Substitutions in an antibody Fv against a ribonucleoside-diphosphate reductase

The target was ribonucleoside-diphosphate reductase from Rhodospirillales, possibly a single domain of it: MERQRLPNRRLCLTETLEWCEHTWLMNVGFDVDGRVREVFIDGNKVGSLFEGLLDDACVLVSHLLQIGRTPADLVRRLGGSEAEPASPIGLVARQLARLEADAGVIVREVYALAGQRGAAE

The starting Fv, numbered sequentially along each chain, was: VH: EVQLVESGGGVVQPGRSLRLSCAASGFTISGYFMHWVRQAPGKGPEWVAVIFGDGGNKHSADSVKGRFTISRDNSFNTLYLQMNSLGPEDTAVYYCARLVLGGLRFEGEPQEDFWGQGTLVTVSS VL: QSVLTQPPSVSGAPGQRVTISCTGSSSNIGYYGLVHWYQQLPGRAPKLLIFDNNNRPSGVPDRFSGSKSGTSASLAITGLQTEDEAYYYCQSSENLFRGYVFGGGTKVTVL

Backbone model:
Amino acid sequence: MERQRLPNRRLCLTETLEWCEHTWLMNVGFDVDGRVREVFIDGNKVGSLFEGLLDDACVLVSHLLQIGRTPADLVRRLGGSEAEPASPIGLVARQLARLEADAGVIVREVYALAGQRGAAE
Amino acid sequence: EVQLVESGGGVVQPGRSLRLSCAASGFTISGYFMHWVRQAPGKGPEWVAVIFGDGGNKHSADSVKGRFTISRDNSFNTLYLQMNSLGPEDTAVYYCARLVLGGLRFEGEPQEDFWGQGTLVTVSS
Amino acid sequence: QSVLTQPPSVSGAPGQRVTISCTGSSSNIGYYGLVHWYQQLPGRAPKLLIFDNNNRPSGVPDRFSGSKSGTSASLAITGLQTEDEAYYYCQSSENLFRGYVFGGGTKVTVL
């Protein structure tokens, strides 16, 4: 299985992630085909074990996405249900699936436009 | 330097049509999401329409859908707004703008907006 | 009626802190979670002041800051200066990149 590499100039989408009383900025990286390949969380506190585990989990999720897993695959494997995730990383996986469905076509268009901007200028 | 210059505003009677133009310089409009935003006197801005891609991706606010059409001519680097069936509620200053994409961005790109000076459209009998 | 609700005015003396609220709904601020703020000086077009809740474009002083909680957002201006007297608008989305919504604006008056 060949790793799906992100392009050199990565297109990212930022969305707020809320779990219980925590609020984070979730940053999602897309490949040129509009598929989600990377996620990281902004706003974790230094020294927080809970938020440190979430950061590490996002690293692992990103690796899985880059080797060919989909957000839907992750939603099915993680605890809880699609309607009610059992953990913050379950919520992340569900939001990634929604973002891929919502933004994939537009992401492909934005990548295409960026290539044209360089050539026209 | 990036510049956007609107034209085509004026006083028109209700039910009539008007076409606004926006001349762009300092960048190529085909590479960006381009918007029209209007602002009625004493009110906040109201987003009107967006165009991107090869011009096949157009979206407009419900308040103008079916009446207003955004378009562009890449050869002249010019954005247009065709406004049909105008009513008094369409009275506003119309801006063309290059806005940030709201969370969607290339890594490392500066986030900058650019607006024209606006063109006034007055619909009155 | 603006989709996002802002107070019509706030005021403060030079050097004070003022805040501007922006109230939306689950279909805009609560859905995408990102709010932008614009400053509009008299006779001028709006200009981006804060993007993605709390990021400042180049050239915007650090006395401007933003925050978001649930379906609401807030802009704070610390060390208020006379040149800050302007209208301020919040903006969010209802359809990703295809449906922007604005607040009705807040006039900031420097006493």

All structures and outcomes here were predicted computationally, and none was tested by experiment.

The first mutant combined heavy-chain E107S and E112F with light-chain L96H. Predicted binding was greatly reduced, and the Fv could not be placed reliably on the target. In CDR-H3, Glu107 had formed a backbone hydrogen bond and a salt bridge with target Arg10, and serine cannot supply that charge. Leu96 in CDR-L3 had rested against target Asp102 and Ala103, while Glu112 had no lasting contact. No one substitution could be blamed, and the starting Fv remained the working design.

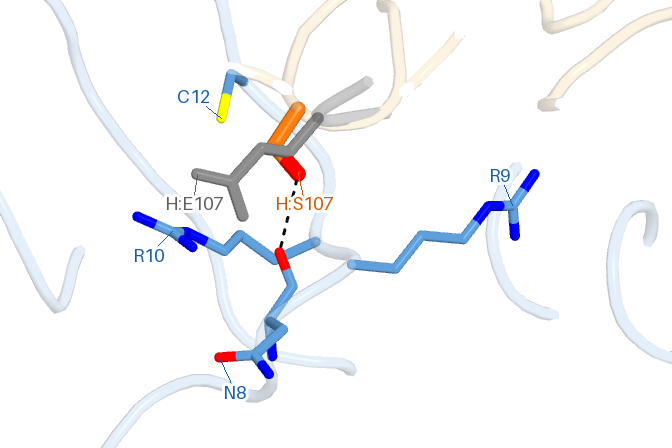
Heavy-chain E107S near target Arg9, Arg10 and Cys12, with the old side chain gray, the new one orange and target residues blue. Each close-up shows one of several predicted models, with close polar atoms joined by dashes; some don't hold up in repeat predictions, and the text doesn't count them.

Heavy-chain L104G was expected to reduce affinity sharply. Leu104 in CDR-H3 had lain against Leu11 and Leu13 on a target strand, and without it no dependable binding mode emerged. Glycine probably left this hydrophobic patch uncovered and may also have loosened the loop.

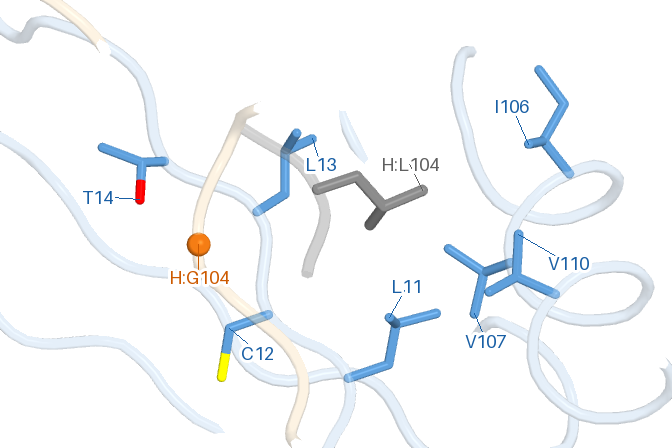
Heavy-chain L104G, overlaid on the earlier pose, with target Leu11, Leu13, Ile106 and Val107.

Pairing heavy-chain F106S with light-chain L96W gave what was expected to be a much weaker binder, with an uncertain placement. Phe106 had sat among target Arg9, Leu11, Val110, Tyr111 and Ala114, bridging the strand and a helix. A small polar serine would fill little of that space, although the bulky tryptophan at light-chain 96 could also have been responsible.

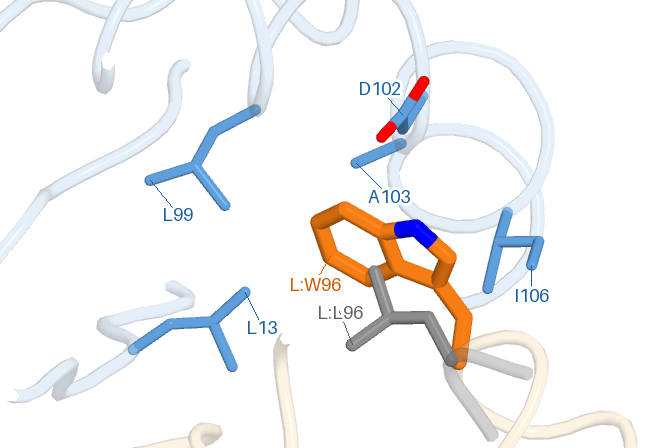
Light-chain L96W with target Leu13, Leu99, Asp102, Ala103 and Ile106.

With heavy-chain Y32R, predicted binding was improved. The CDR-H1 tyrosine had leaned on target Arg117, whereas the arginine kept no regular contact, so the benefit seemed indirect. Heavy-chain Phe52 reached target Leu113, light-chain Tyr32 met Glu15, and light-chain Lys68 traded a salt bridge with Glu18 for a hydrogen bond to Thr16. Light-chain Tyr31 drew back from Arg98. This mutant became the working design.

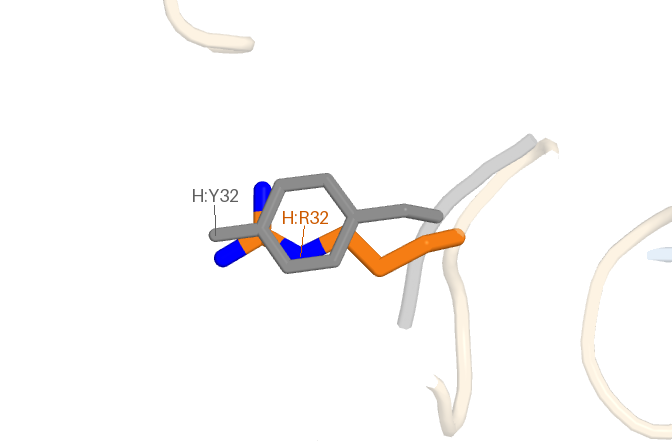
Heavy-chain Y32R, with the old binder overlaid on the new pose and no target residue near enough to draw.

Light-chain Y32F, in CDR-L1, was expected to reduce affinity. The tyrosine had touched target Glu15. Phenylalanine kept that contact, added a backbone hydrogen bond to it and reached Leu13 and Leu99. These extra contacts did not explain the result, and the tyrosine was retained.

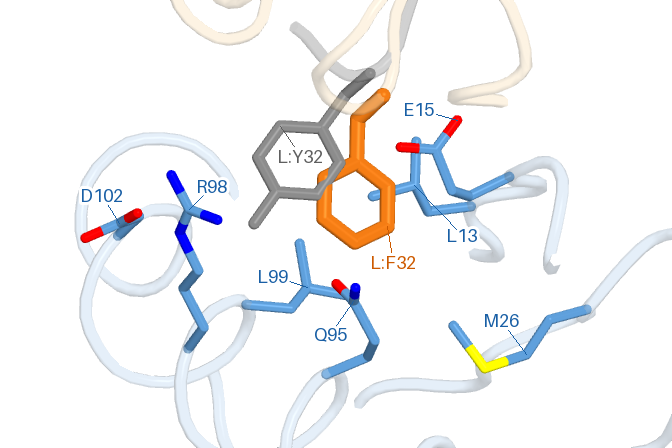
Light-chain Y32F with target Leu13, Glu15, Arg98 and Leu99.

Predicted binding fell steeply with light-chain F97T. This CDR-L3 phenylalanine had covered target Leu13 and Ile106, while threonine held on to neither. The Fv shifted, losing the hydrogen bonds from heavy-chain Gly103 to target Thr14 and from light-chain Lys68 to Thr16. A large nonpolar group between strand and helix appeared to help seat the antibody.

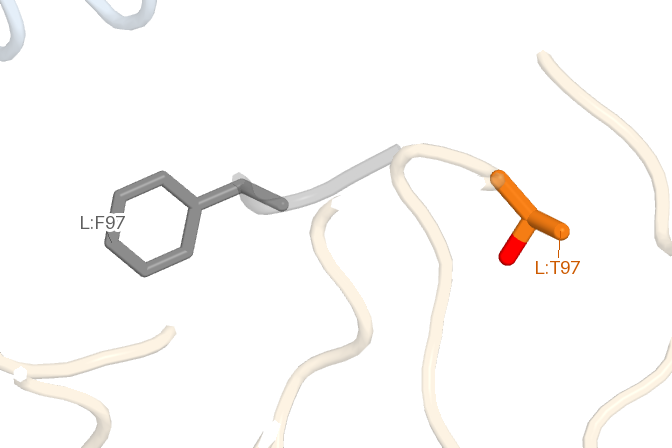
Light-chain F97T, with the old binder overlaid on the new pose and no target residue in drawing range.

The mutant carrying heavy-chain L104K and F106Y and light-chain Y31R was expected to bind far more weakly, and its position on the target was unresolved. Lysine brought a charge to the leucine patch, and tyrosine added a hydroxyl to the largely nonpolar site of Phe106. Either could be costly to bury. Light-chain Tyr31 had only grazed target Arg98, but an arginine there might have been repelled.

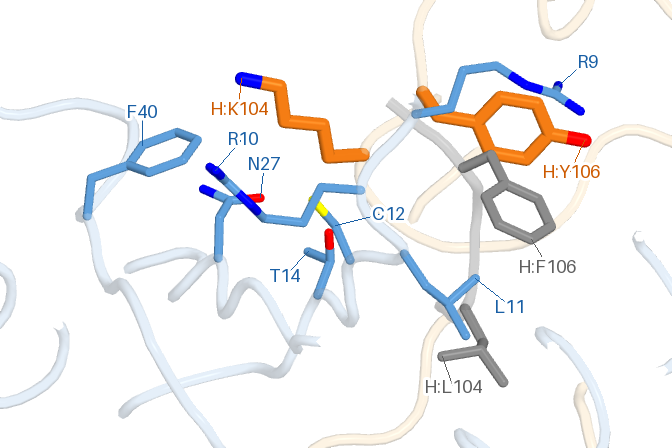
Heavy-chain F106Y and L104K, overlaid on the earlier pose, with target Arg9, Arg10, Leu11 and Thr14.

Heavy-chain G31W together with light-chain Y32R was expected to enhance affinity. Where the CDR-H1 glycine had made no lasting contact, tryptophan lay across Val110, Leu113 and Ala114, a nonpolar helix face suited to a broad ring. The arginine turned the tyrosine's simple contact with target Glu15 into a salt bridge, bonded backbone to backbone with Thr16 and touched Gln95, though it sat near the like-charged Arg98. Heavy-chain Phe106 gave up Val110. Either substitution could have helped, and both entered the working design.

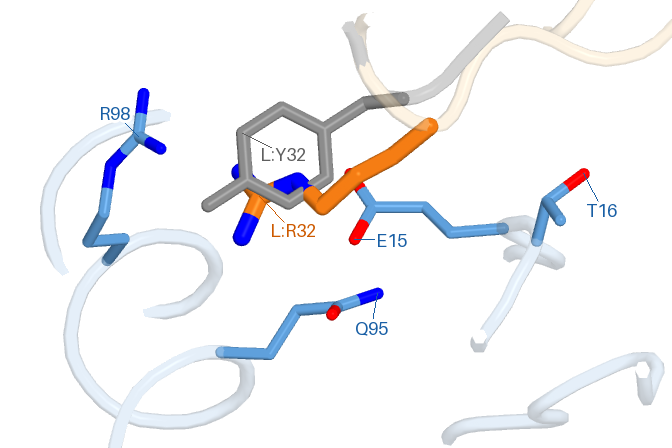
Light-chain Y32R, with the old binder overlaid on the new pose, beside target Glu15, Thr16, Gln95 and Arg98.

Next came heavy-chain W31G with light-chain G30I and R32F, for which predicted binding was strongly reduced. Glycine surrendered the helix face, and phenylalanine only brushed target Glu15, Thr16 and Arg98, without the salt bridge or backbone bond. Position 30 made no regular contact before or after. Losing both recently gained attachments was a plausible cause.

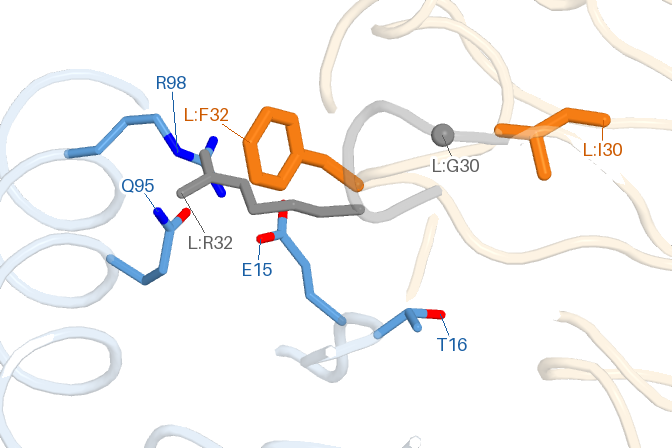
Light-chain R32F and G30I with target Glu15, Thr16, Gln95 and Arg98.

Heavy-chain F106W left predicted binding essentially unchanged. Tryptophan kept the phenylalanine's contacts with target Arg9, Leu11, Tyr111 and Ala114 and added Arg10. The site seemed to accept a larger ring without rewarding it, so Phe106 stayed.

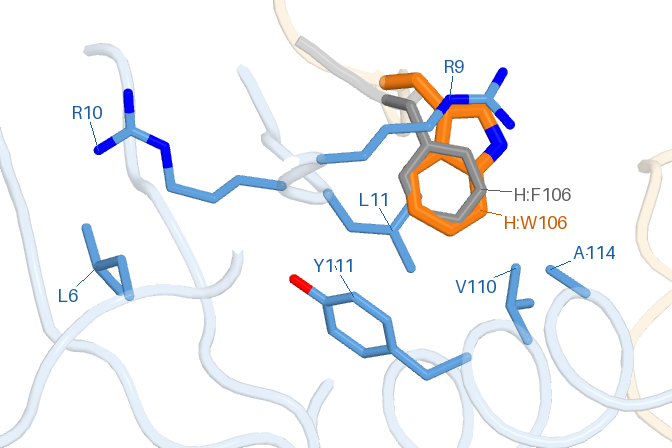
Heavy-chain F106W among target Arg9, Arg10, Leu11, Tyr111 and Ala114.

Heavy-chain G103L was expected to make a far weaker binder. The CDR-H3 glycine had skimmed target Cys12 and Leu13. Leucine settled against Leu13 and formed a backbone hydrogen bond with Thr14, while heavy-chain Trp31 lost Val110. The contacts hardly accounted for so large a drop, but the loop may need glycine's backbone freedom here.

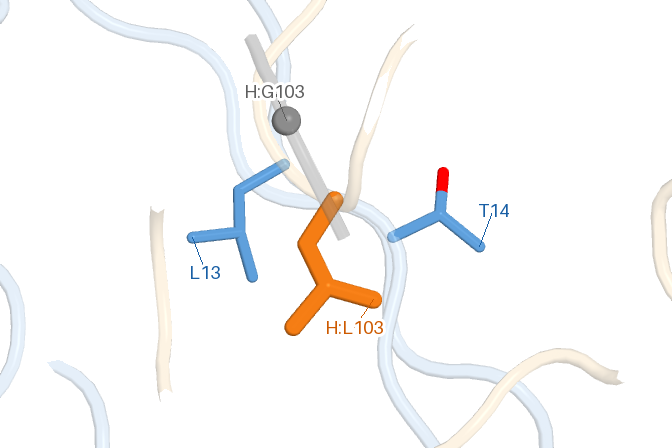
Heavy-chain G103L beside target Leu13 and Thr14.

For heavy-chain F27M, E107M and G108V together, predicted binding was reduced. Met107 kept the backbone bond to target Arg10 and lay against Arg10, Cys12 and Phe40. Val108 met Arg9 more fully than glycine had, and position 27 stayed out of the interface. The new contacts left the decline unexplained, though removing an acid near two target arginines or stiffening CDR-H3 may have mattered.

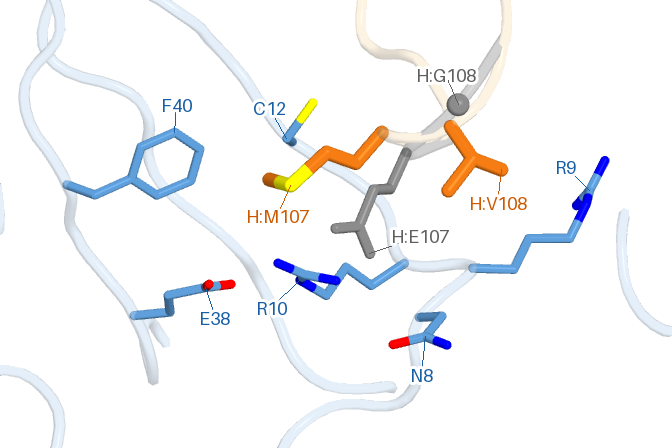
Heavy-chain E107M and G108V with target Arg9, Arg10, Cys12 and Phe40.

Light-chain L34F was expected to reduce affinity substantially. Both side chains at this CDR-L1 position touched target Thr14 and Glu15, so the difference lay elsewhere. Light-chain Arg32 lost Gln95, heavy-chain Leu104 lost Val107, and heavy-chain Trp31 lost Val110 while gaining Glu121. The larger ring may have nudged its neighbours out of place.

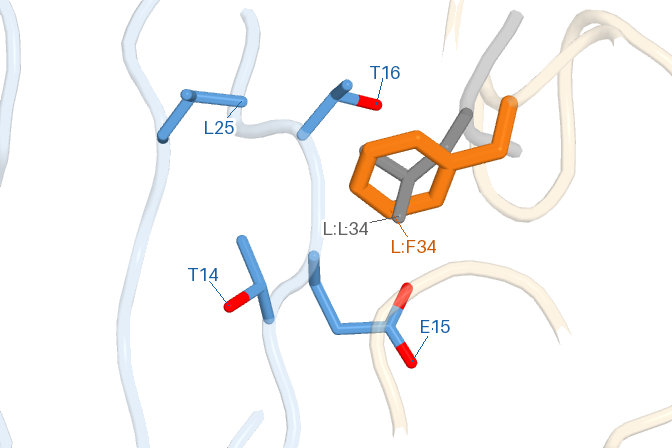
Light-chain L34F with target Thr14, Glu15, Thr16 and Leu25.

Combining heavy-chain F52Y with light-chain R32I and N95R made little difference to predicted binding. Tyr52 in CDR-H2 rested on target Ile106 as phenylalanine had, and light-chain 95 still had no regular partner. Ile32 gave up the salt bridge but lay against Glu15 and Arg98 and kept the backbone bond to Thr16. A charge at light-chain 32 thus seemed dispensable, unless the other substitutions compensated. The working design was kept.

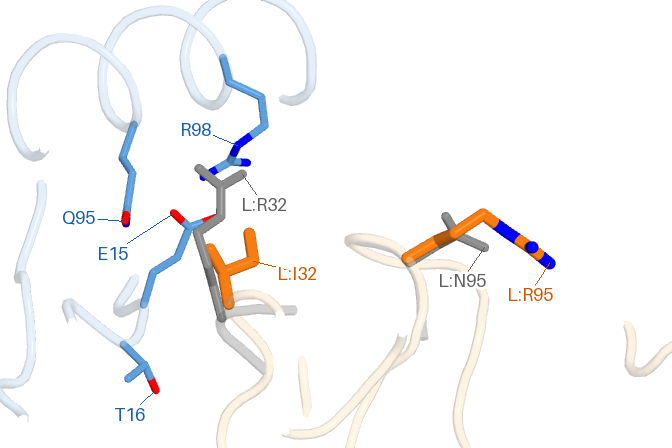
Light-chain R32I and N95R with target Glu15, Thr16, Gln95 and Arg98.

Heavy-chain W31G with light-chain R32G was expected to give a weaker binder. Gly31 retained only a faint touch on target Leu113. Gly32 kept its backbone bond to Thr16 but lost Glu15 and Gln95, and neighbouring Gly33 lost its own bond to Thr16. At least one of the two removed side chains appeared to matter.

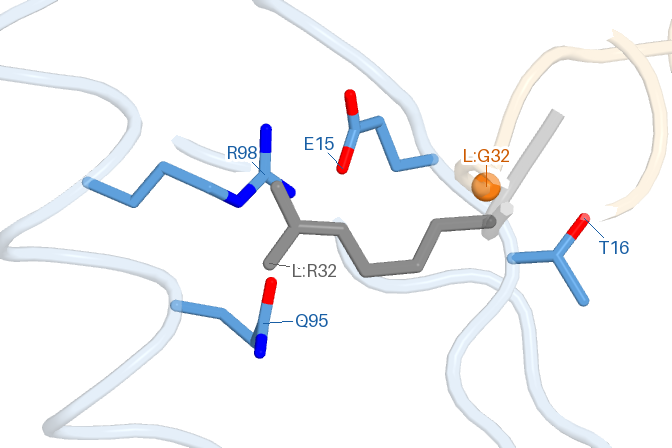
Light-chain R32G with target Glu15, Thr16, Gln95 and Arg98.

Light-chain N54W improved predicted binding. The CDR-L2 asparagine had scarcely reached target Leu25. Tryptophan spread over Thr23, Trp24 and Leu25 on a strand and Gly43 and Asn44 in a loop, and covering this little-used surface probably explained the gain. Heavy-chain Asp54 also acquired a backbone hydrogen bond to target Glu109. The substitution joined the working design.

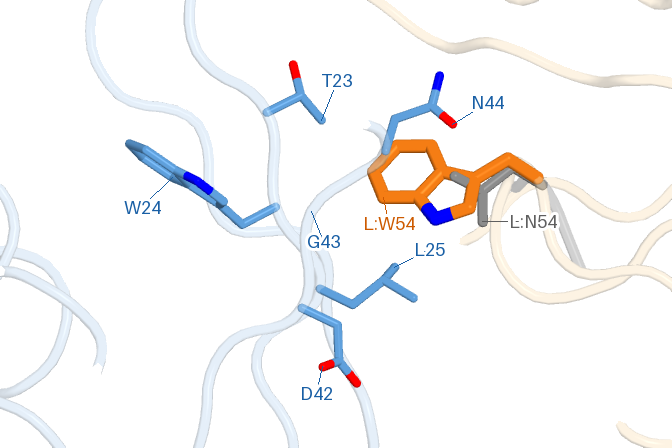
Light-chain N54W with target Thr23, Trp24, Leu25, Gly43 and Asn44.

The mutant with heavy-chain G102S and light-chain R32Y and G33R was expected to be a stronger binder. The salt bridge to target Glu15 passed from position 32 to Arg33, which kept the glycine's backbone bond to Thr16 but was also close to Arg98. The restored Tyr32 held Gln95 and its own backbone bond to Thr16. Ser102, like glycine, only skimmed the strand. Heavy-chain Gly103 regained its bond to Thr14, and Leu104 returned to Leu11 while leaving Ile106, Val107 and Val110. The arrangement may have suited the strand better, though no substitution was isolated. All three were kept.

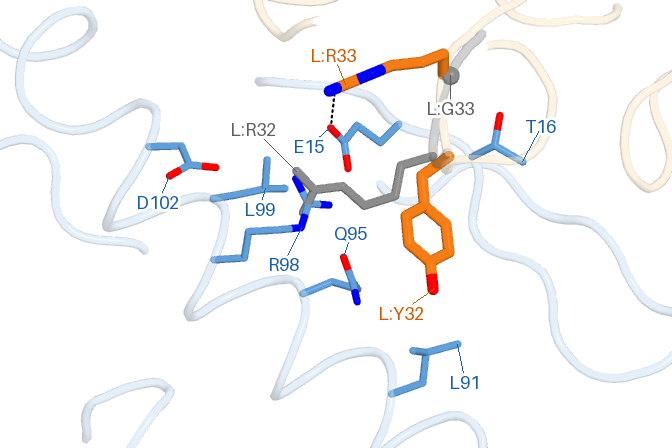
Light-chain R32Y and G33R with target Glu15, Thr16, Gln95 and Arg98.

This last working design was the best overall, with a confidently modelled interface and predicted binding greatly improved over the start. It carried heavy-chain G31W, Y32R and G102S and light-chain G33R and N54W: VH: EVQLVESGGGVVQPGRSLRLSCAASGFTISWRFMHWVRQAPGKGPEWVAVIFGDGGNKHSADSVKGRFTISRDNSFNTLYLQMNSLGPEDTAVYYCARLVLSGLRFEGEPQEDFWGQGTLVTVSS VL: QSVLTQPPSVSGAPGQRVTISCTGSSSNIGYYRLVHWYQQLPGRAPKLLIFDNWNRPSGVPDRFSGSKSGTSASLAITGLQTEDEAYYYCQSSENLFRGYVFGGGTKVTVL

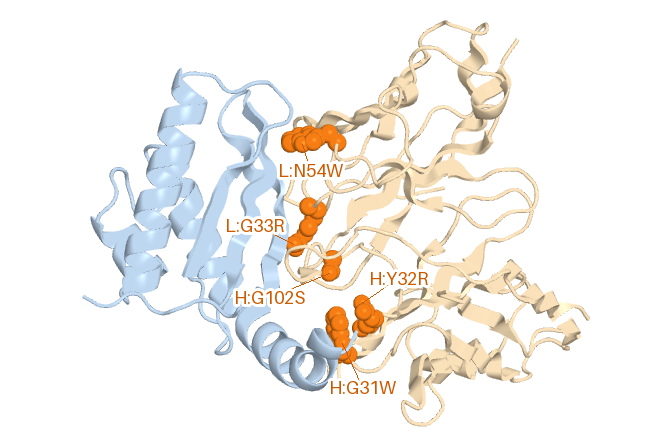
The final complex, with the target pale blue, the binder pale orange and side chains that differ from the start as orange spheres.

The predictions favored a binder that followed the target's Arg10 to Thr16 stretch with backbone hydrogen bonds, supplied by heavy-chain 103, 105 and 107 and light-chain 32 and 33. They also favored nonpolar side chains between that strand and the neighbouring helix: leucine at heavy-chain 104 on Leu11 and Leu13, phenylalanine or tryptophan at heavy-chain 106, and phenylalanine at light-chain 97 on Ile106. Tryptophan at light-chain 54 helped on the Thr23 to Leu25 surface. With less certainty, since they were changed only in combinations, the preferred designs had tryptophan at heavy-chain 31 over Val110, Leu113 and Ala114, an acid at heavy-chain 107 near Arg10, and an arginine in CDR-L1 facing Glu15. The predictions argued against stripping the nonpolar anchors or making them polar, against added bulk at heavy-chain 103 or light-chain 34, and against phenylalanine at light-chain 32, even where such changes added contacts.